Designing a minibinder against a type I restriction modification specificity protein

How can a small helical protein cover a surface where aromatic and aliphatic side chains lie among amides, positive charges and open loop backbone? Nonpolar groups generally benefit from burial, while polar groups need new partners when they lose their water. That is the problem posed by this site on a bacterial type I restriction modification DNA specificity domain-containing protein.

Target sequence: MSEWKKYRLGDVVNLISGGTPKTSIPEYWNGDIPWLSVSDFNNGQKYVYCAEKSITQLGLNKSSTNILKKGQIIISARGTVGVISMLGRDMAFNQSNYGIDAKKEISDNHFLYYLLKNIVPVFLSNSYGAVFNTITKITFDHITINLPPLSEQKAMVVPRIFRTFDFSPSEPVPIP

Starting binder, 63 residues: MTEKEKAKILLEKAKKAFVKEVKETMEAMKKAGASKGAVESYEAYVKATMKIHALIEIYLDVN

Predicted complex (target, then binder):
Amino acid sequence: MSEWKKYRLGDVVNLISGGTPKTSIPEYWNGDIPWLSVSDFNNGQKYVYCAEKSITQLGLNKSSTNILKKGQIIISARGTVGVISMLGRDMAFNQSNYGIDAKKEISDNHFLYYLLKNIVPVFLSNSYGAVFNTITKITFDHITINLPPLSEQKAMVVPRIFRTFDFSPSEPVPIP
Amino acid sequence: MTEKEKAKILLEKAKKAFVKEVKETMEAMKKAGASKGAVESYEAYVKATMKIHALIEIYLDVN
């Protein structure tokens, strides 16, 4: 089994901030861009595809929100804290959540999703010095994770049927 | 319900029980004045267990 290396979470991800377009400007709302709140992904599912509210391109451009892309991670940081999901499509999101994107040279978003799903609840309930009711950018420097090599991360999140074509030294070479 | 779905439910129960156990154990160690080495050894155990939970969850979700 390959040696797993220890990292601070903040050293292996890029954080993406959310935002809220001015609610008093109707031209910012009810457009084609879904705008996530924690209630849209607090349902135990890996992926989120839909949001109750939506914004326009103008609302996106005139606010501090950002687009999280398909395959990136969202985590709730205030209110209901520590809910984690992956984006099934590109969406904007409110200021009470962080987007997380794996640094591509070090970590894989699908692998990281499963690690965080298991680590974050323990961290939040047992934090020696962390604030239990919020997650901040500093929180990511206090969470440590262990990661295997990137190639192993990617291999673990591929269905086993596809892995039978992987040419490892200990397995027969497939016949074309 | 499939056997895989039953296994996922059992895993979620185990993960929740583990979170509670870690919280209670850490609180007890702090109250008892446990040594730095004892705390570090327990933290290593916690990390190993979370790794196992994550790998099982990957296996169940992916395969």
């Amino acid at each position: 089994m390959s040696e797993w290396k220890k990292y601070r979470l903040g050293d292996v991800v890029n954080l993406i901030s959310g935002g809220t377009p001015k609610t008093s400007i109707p031209e910012y709302w009810n457009g084609d861009i879904p705008w996530l709140s924690v209630s849209d992904f607090n349902n135990g599912q890996k992926y989120v595809y839909c949001a109750e509210k939506s914004i326009t391109q103008l609302g996106l451009n005139k606010s501090s929100t950002n687009i999280l892309k398909k395959g990136q991670i969202i985590i709730s940081a205030r209110g209901t804290v520590g809910v984690i999901s992956m984006l099934g499509r590109d969406m904007a999101f409110n200021q009470s959540n962080y987007g997380i994107d794996a640094k591509k040279e070090i970590s894989d978003n699908h692998f990281l999703y499963y690690l965080l799903k298991n680590i974050v609840p323990v961290f939040l309930s047992n934090s020696y010095g962390a604030v239990f009711n919020t997650i901040t950018k500093i929180t990511f420097d206090h969470i440590t994770i262990n990661l295997p090599p990137l190639s192993e991360q990617k291999a673990m999140v591929v269905p086993r049927i596809f892995r039978t074509f992987d040419f490892s030294p200990s397995e027969p070479v497939p016949i074309p | 319900m499939t056997e895989k779905e039953k296994a996922k439910i059992l895993l979620e129960k185990a993960k929740k029980a583990f979170v509670k156990e870690v919280k209670e154990t850490m609180e007890a160690m702090k109250k008892a004045g446990a040594s730095k080495g004892a705390v570090e050894s327990y933290e290593a155990y916690v990390k190993a267990t979370m790794k196992i939970h994550a790998l099982i969850e990957i296996y169940l979700d992916v395969n």

The binder meets the target with two helices and its final residue. Every edit is made in the binder, and each variant is built on and compared with the current lead, the best design so far. All structures and binding outcomes here are computed predictions, not experimental findings.

Variant 1. Binder Lys30, in the first helix, only grazes target Tyr128. What is the expected binding outcome of changing lysine 30 to arginine? Prediction: Probably unchanged binding. Arginine rests against Tyr128, as its flat, charged end often does with aromatic rings, but the closer contact brings no clear benefit. The starting design remains the current lead.

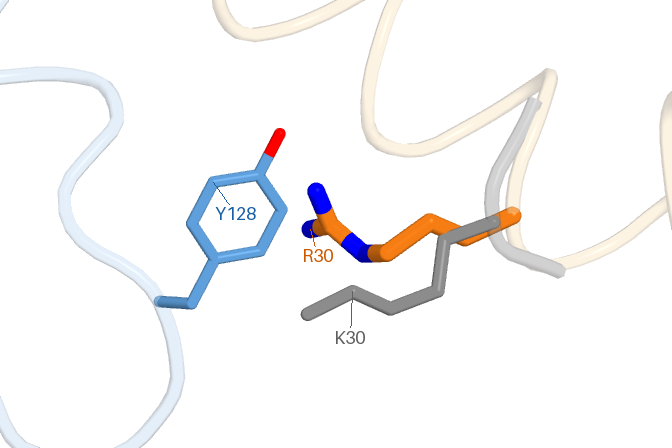
Lysine 30 to arginine beside target Tyr128, with the old side chain gray, the new one orange and the target residue blue. The close-ups each come from a single predicted structure, whose polar contacts are dashed; the text counts only contacts that most of the models share.

Variant 2. Binder Ala54, in the second helix, sits against target Leu115 and Asn118. What happens to binding if we go with alanine 54 to histidine? Prediction: Binding gets much weaker. No reliable bound arrangement emerges, so there are no new contacts to interpret. A rigid, polar ring may fit poorly in this largely nonpolar spot. The edit is dropped.

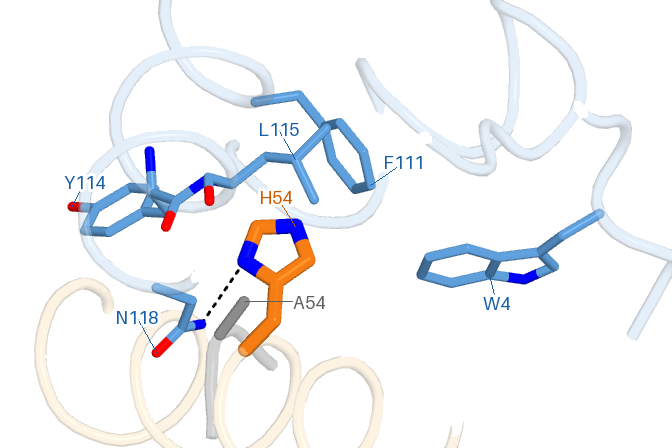
Alanine 54 to histidine among target Trp4, Phe111, Tyr114, Leu115 and Asn118.

Variant 3. In the binder's first helix, Lys15 touches target Asn118 near the like charge of target Lys117, while Lys23 brushes target Ser125 and Asn126. Is lysine 15 to arginine with lysine 23 to glutamate a gain, a loss or neutral for binding? Prediction: Loss. Arg15 lies against both Lys117 and Asn118, and Glu23 against Ser125. Pressing positive charges together may be costly, but contacts also shift elsewhere and neither edit can be blamed alone. Both are dropped.

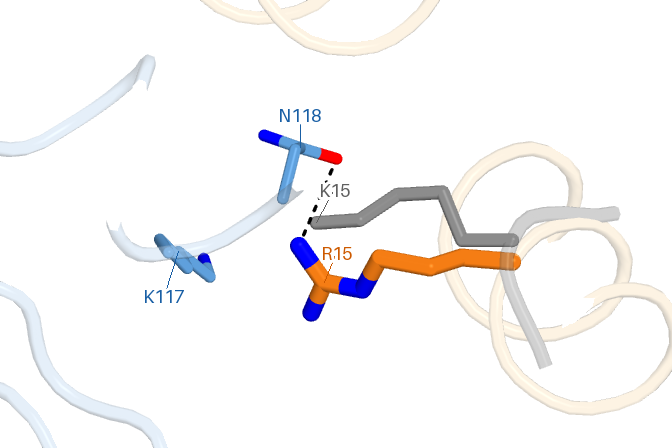
Lysine 15 to arginine near target Lys117 and Asn118.

Variant 4. Binder Lys47, in the second helix, hydrogen bonds to target Thr144 and lies close to target Lys6. Is binding preserved in the lysine 47 to asparagine variant? Prediction: Preserved and improved. Asparagine gives up the hydrogen bond and only skims target Asn146. Removing the repulsion between two lysines probably outweighs the lost bond. This variant becomes the current lead.

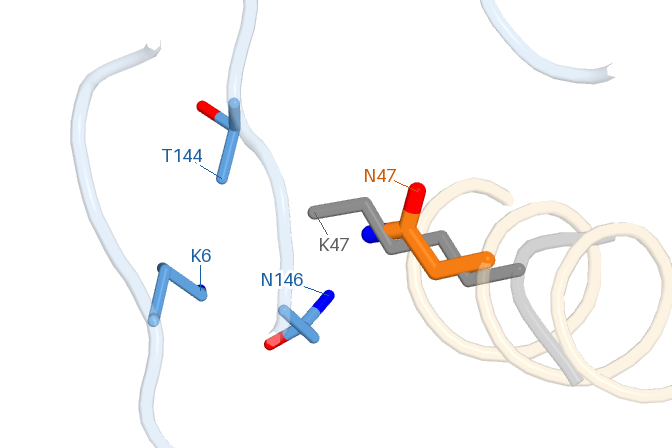
Lysine 47 to asparagine with target Lys6, Thr144 and Asn146.

Variant 5. In the new lead, binder Lys30 still makes only glancing contact with target Tyr128. Would you keep the lysine 30 to arginine variant or drop it? Prediction: Either way; binding doesn't shift. Here arginine finds no lasting partner, so the same charge remains with little apparent part in the interface. The current lead stands.

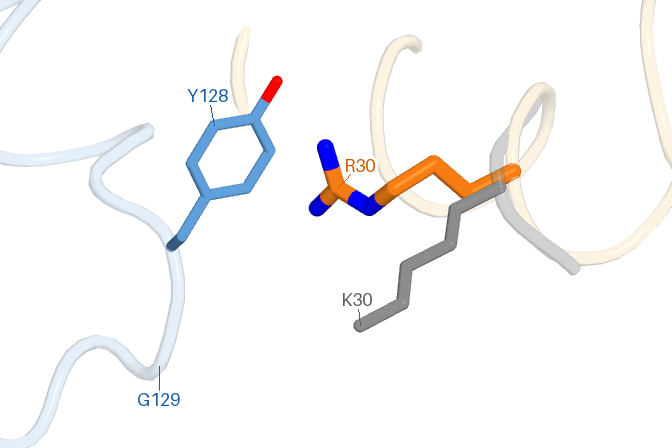
Lysine 30 to arginine near target Tyr128 and Gly129.

Variant 6. Binder Met26, in the first helix, leans on target Tyr128, and binder Asn47 skims target Asn146. How would binding shift if the binder took on methionine 26 to phenylalanine and asparagine 47 to tyrosine? Prediction: It would probably not shift. Phe26 keeps the Tyr128 contact, while Tyr47 lies against target Thr144 and hydrogen bonds to its backbone. Being uncharged may matter more at position 47 than making contacts, though the paired edits blur this. Neither is kept.

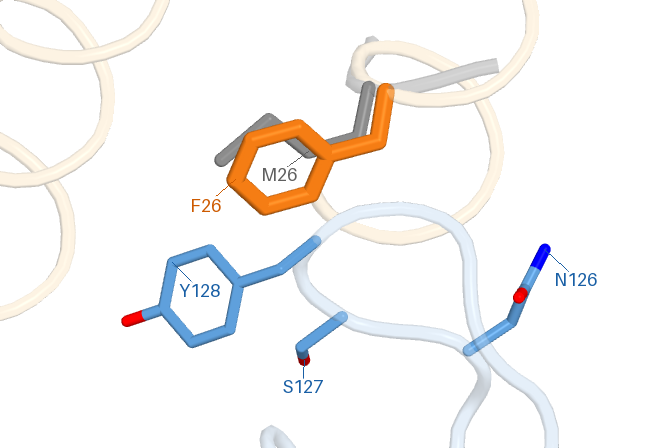
Methionine 26 to phenylalanine beside target Asn126, Ser127 and Tyr128.

Variant 7. Binder Ala54 now touches only target Leu115. What is the expected binding outcome of changing alanine 54 to methionine? Prediction: Probably improved binding. Methionine reaches target Trp4, Phe111, Tyr114, Leu115 and Asn118. Its flexible, nonpolar chain likely fills an aromatic-lined hollow that alanine leaves open and that the stiffer, more polar histidine suits poorly. The current lead now carries Asn47 and Met54.

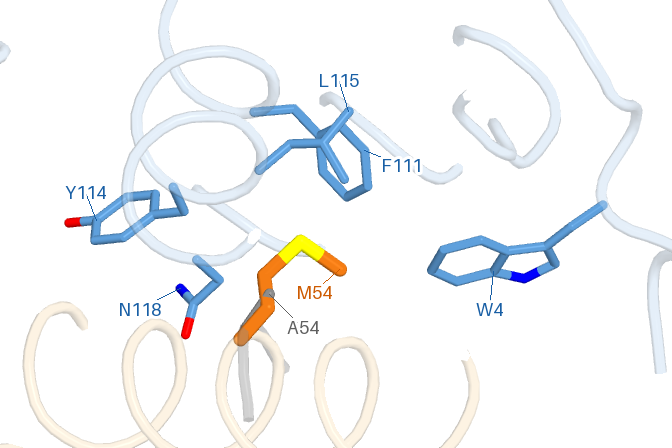
Alanine 54 to methionine among target Trp4, Phe111, Tyr114, Leu115 and Asn118.

Variant 8. Binder Val62, at the end of the second helix, nestles against target Val157, Val158 and Pro159 and shares a backbone hydrogen bond with target Arg160. What happens to binding if we go with valine 62 to tryptophan? Prediction: Binding gets weaker. Tryptophan adds contacts with target His110 and Tyr114, including a hydrogen bond to the latter, and its backbone bonds to target Arg163 instead of Arg160. Binder Ile58 loses touch with Val157, suggesting that the bulky ring unsettles this end of the helix. Valine stays.

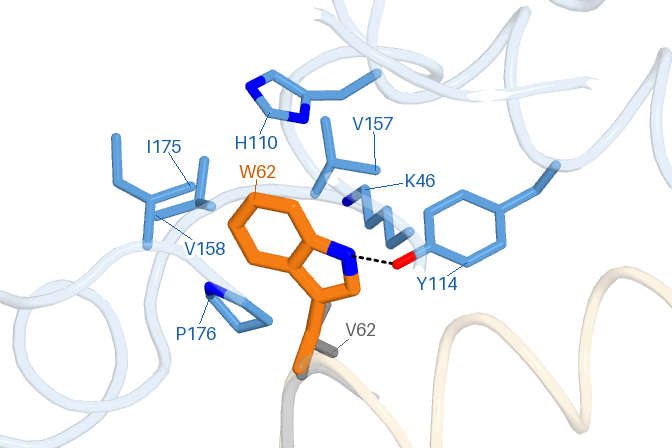
Valine 62 to tryptophan with target residues including His110, Tyr114, Val157 and Val158.

Variant 9. Binder Lys23 rests on target Ser125, and binder Asp61, late in the second helix, touches and hydrogen bonds to target Tyr114. Is lysine 23 to arginine with aspartate 61 to glutamine a gain, a loss or neutral? Prediction: Loss. Both new residues touch the same partners, but the hydrogen bond to Tyr114 disappears, as does one from binder Asn63 to target Arg163. Those lost bonds may explain the decline, although the edits are not tested separately. Both are dropped.

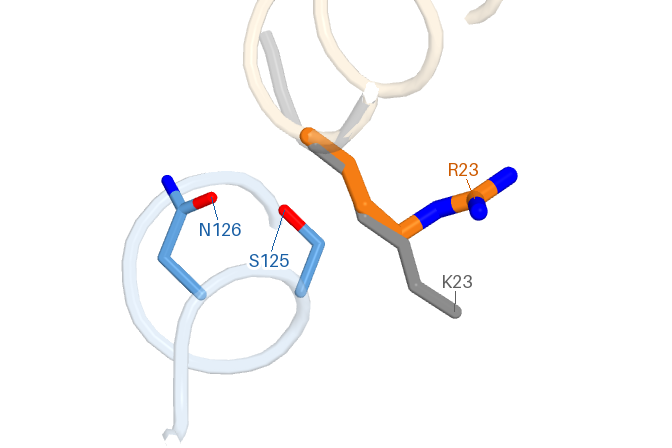
Lysine 23 to arginine near target Ser125 and Asn126.

Variant 10. Binder Met50, in the second helix, lies against target Ile119 and Val122. Is binding preserved in the methionine 50 to tryptophan variant? Prediction: Yes, essentially preserved. Tryptophan keeps Ile119 and trades Val122 for target Leu115 and Asn118, while binder Lys51 moves from target Trp4 to target Asn146. The gains and losses appear to cancel, and methionine stays.

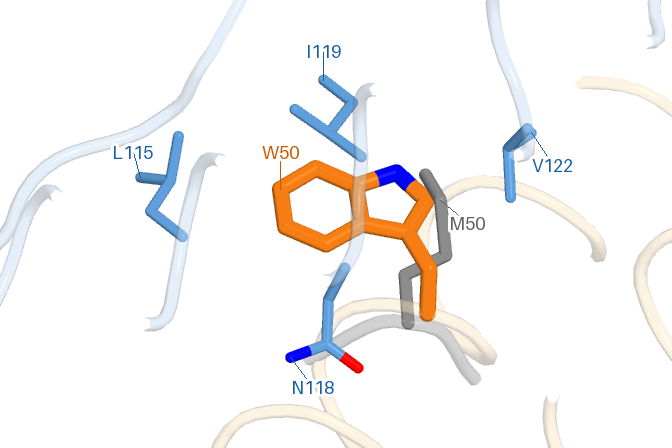
Methionine 50 to tryptophan with target Leu115, Asn118, Ile119 and Val122.

Variant 11. In the current lead, binder Met26 just brushes target Asn126. Would you keep the methionine 26 to phenylalanine variant or drop it? Prediction: Either way; binding doesn't shift. The ring settles on target Ser127, a small polar residue that probably offers it little nonpolar surface to bury. The edit is not carried forward.

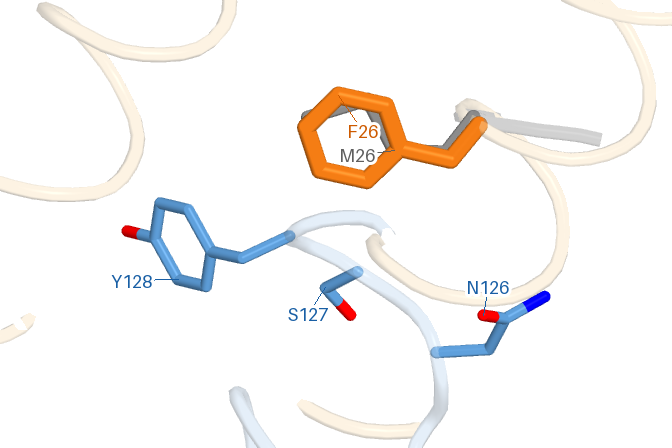
Methionine 26 to phenylalanine near target Asn126, Ser127 and Tyr128.

Variant 12. Binder Lys23 still rests on target Ser125. How would binding shift if the binder took on lysine 23 to histidine? Prediction: It would probably not shift. Histidine hydrogen bonds to the backbone of Ser125, which may merely replace a bond that water otherwise supplies. Lysine stays.

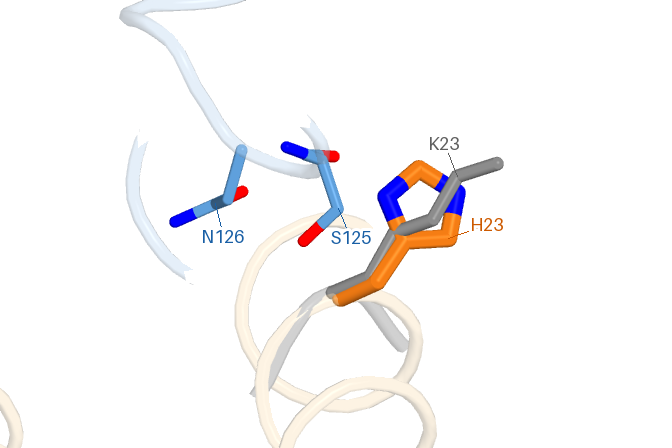
Lysine 23 to histidine beside target Ser125 and Asn126.

Variant 13. Binder Glu57, in the second helix, lies against target Tyr114, forms a salt bridge with target Lys117 and hydrogen bonds to target Asn118. What is the expected binding outcome of changing glutamate 57 to tyrosine? Prediction: Probably greatly diminished binding. Tyrosine touches Tyr114 and Lys117 but makes neither polar interaction. Contact from a neutral ring apparently cannot replace a carboxylate that satisfies both a charge and an amide. Glutamate stays.

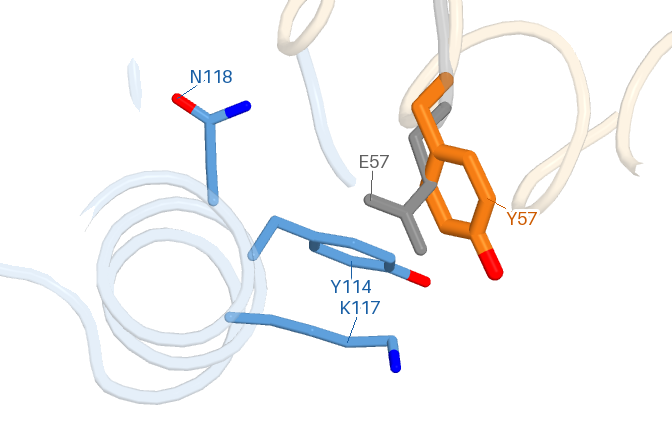
Glutamate 57 to tyrosine with target Tyr114, Lys117 and Asn118.

Variant 14. Binder Met26 grazes target Asn126, and its neighbor in the first helix, Glu27, has no consistent target contact. What happens to binding if we go with methionine 26 to arginine and glutamate 27 to lysine? Prediction: It improves. Arg26 hydrogen bonds to the backbone of target Val122 and Asn126 and lies along target Ser127 and Tyr128, while Lys27 only brushes Ser127. Binder Phe18 gains contact with Val122, binder Met29 meets Tyr128, and binder Lys30 bonds to the Tyr128 backbone. Arginine's donors plausibly secure this loop through its carbonyls, but the credit belongs to the pair. Both edits join the current lead.

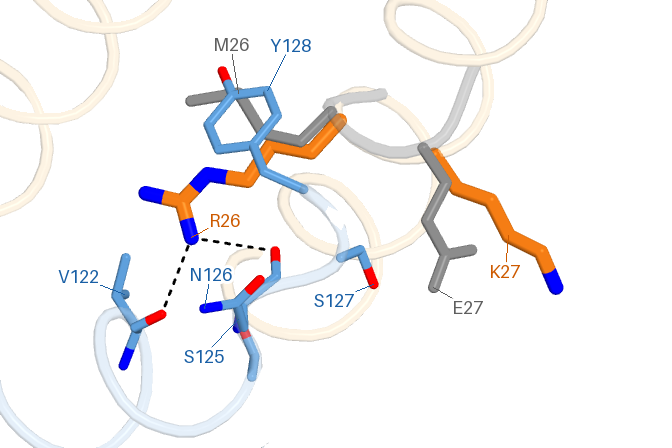
Methionine 26 to arginine and glutamate 27 to lysine with target Val122, Ser125, Asn126, Ser127 and Tyr128.

Variant 15. Binder Lys51, in the second helix, leans on target Trp4. Is lysine 51 to tyrosine a gain, a loss or neutral? Prediction: Neutral. Tyrosine touches target Trp4, Leu115, Ile119 and Asn146 and hydrogen bonds to the Asn146 backbone. However, binder Met54 loses its contact with Trp4, which may offset those additions. The current lead stands.

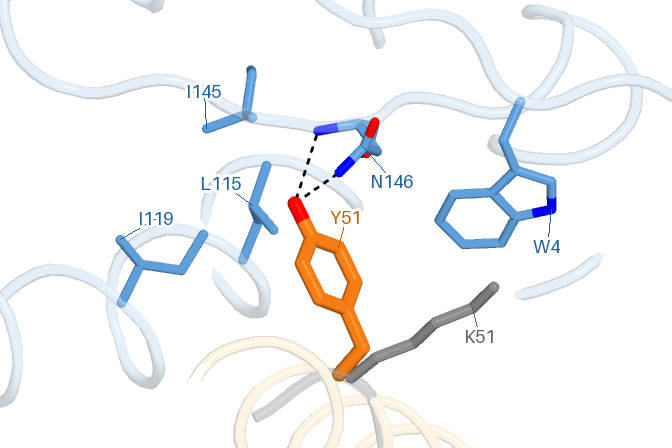
Lysine 51 to tyrosine among target Trp4, Leu115, Ile119, Ile145 and Asn146.

Variant 16. Binder Met50 still covers target Ile119 and Val122. Is binding preserved in the methionine 50 to glutamine variant? Prediction: Yes, essentially preserved. Glutamine, similar in length, keeps both contacts and hydrogen bonds to the backbone of target Asn118. That bond may just repay the cost of placing an amide against nonpolar side chains. Methionine stays.

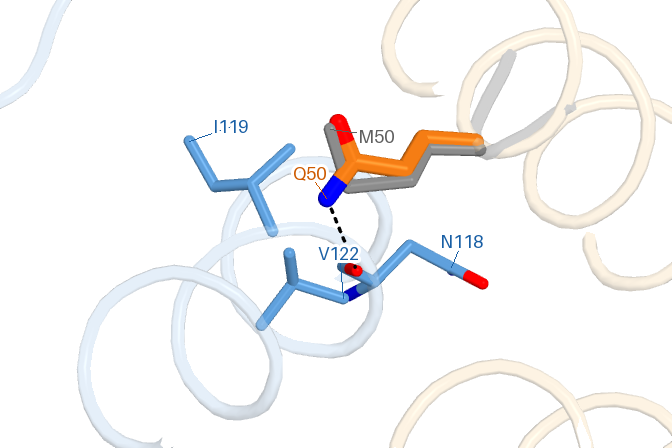
Methionine 50 to glutamine near target Asn118, Ile119 and Val122.

Variant 17. Binder Glu12, in the first helix, scarcely reaches target Lys117, while binder Lys30 touches target Tyr128 and bonds to its backbone. Would you keep or drop glutamate 12 to valine with lysine 30 to asparagine? Prediction: Either way; binding doesn't shift. Val12 has no stable partner, and Asn30 touches Tyr128 without the bond. A new hydrogen bond from binder Lys15 to target Asn118 may compensate, or the lost interactions may be minor. Neither edit is kept.

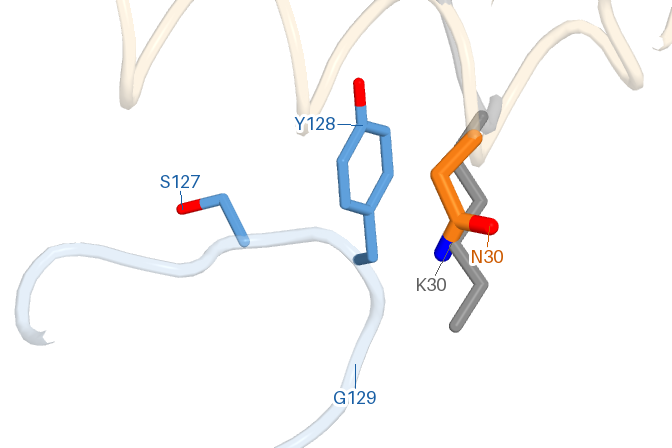
Lysine 30 to asparagine beside target Ser127, Tyr128 and Gly129.

Variant 18. Binder Glu12 remains in marginal contact with target Lys117. How would binding shift if the binder took on glutamate 12 to lysine? Prediction: It would probably not shift. Lys12 makes no sustained contact, so the position is likely too peripheral for even a charge reversal to matter. The current lead stands.

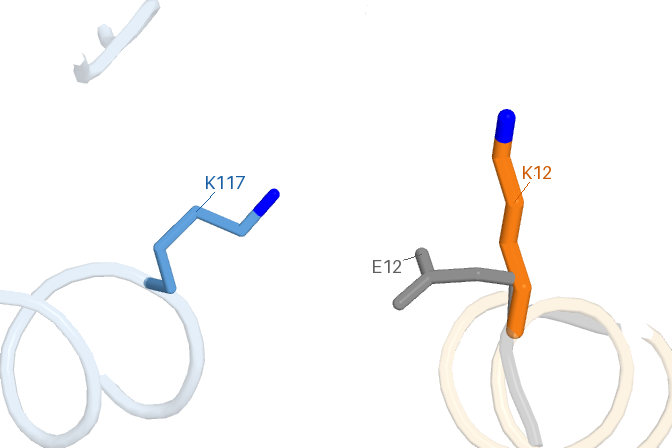
Glutamate 12 to lysine with target Lys117.

Which design comes out best? Variant 14, which is predicted to bind far better than the starting design. It carries methionine 26 to arginine, glutamate 27 to lysine, lysine 47 to asparagine and alanine 54 to methionine.

Final binder: MTEKEKAKILLEKAKKAFVKEVKETRKAMKKAGASKGAVESYEAYVNATMKIHMLIEIYLDVN

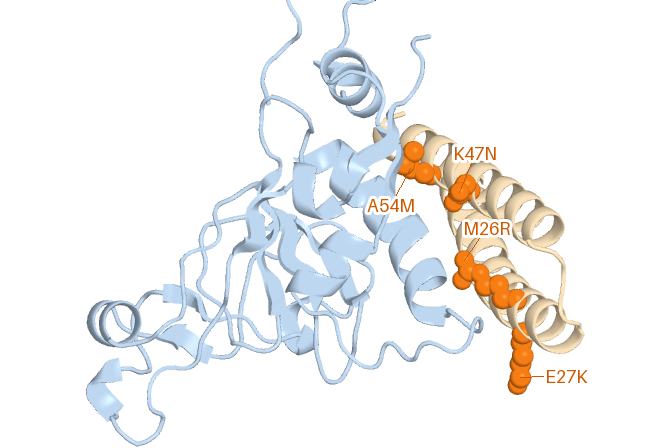
The whole final complex, with the target pale blue, the binder pale orange and side chains that differ from the start as orange spheres.

What does this target want from a binder? The predictions favor a nonpolar center on the binder's second helix. A flexible methionine at position 54 fits among target Trp4, Phe111, Tyr114 and Leu115, while binder Ile58 and a compact Val62 extend the contact to target Val157. Alongside, they favor matched polar groups, above all binder Glu57 facing target Lys117 and Asn118, and less certainly binder Asp61 facing target Tyr114. Binder position 47 fares better uncharged near target Lys6. On the first helix, they favor Arg26 together with Lys27, the arginine donating hydrogen bonds to the target backbone at Val122 and Asn126.

What should a binder avoid? The predictions disfavor histidine at 54, tryptophan at 62, lysine at 47 and trading the carboxylate at 57 for a ring, as well as Arg15 paired with Glu23 and Arg23 paired with Gln61. Binder positions 12, 30, 50 and 51 tolerate the substitutions tried without benefiting from them, so extra contacts alone do not ensure stronger predicted binding.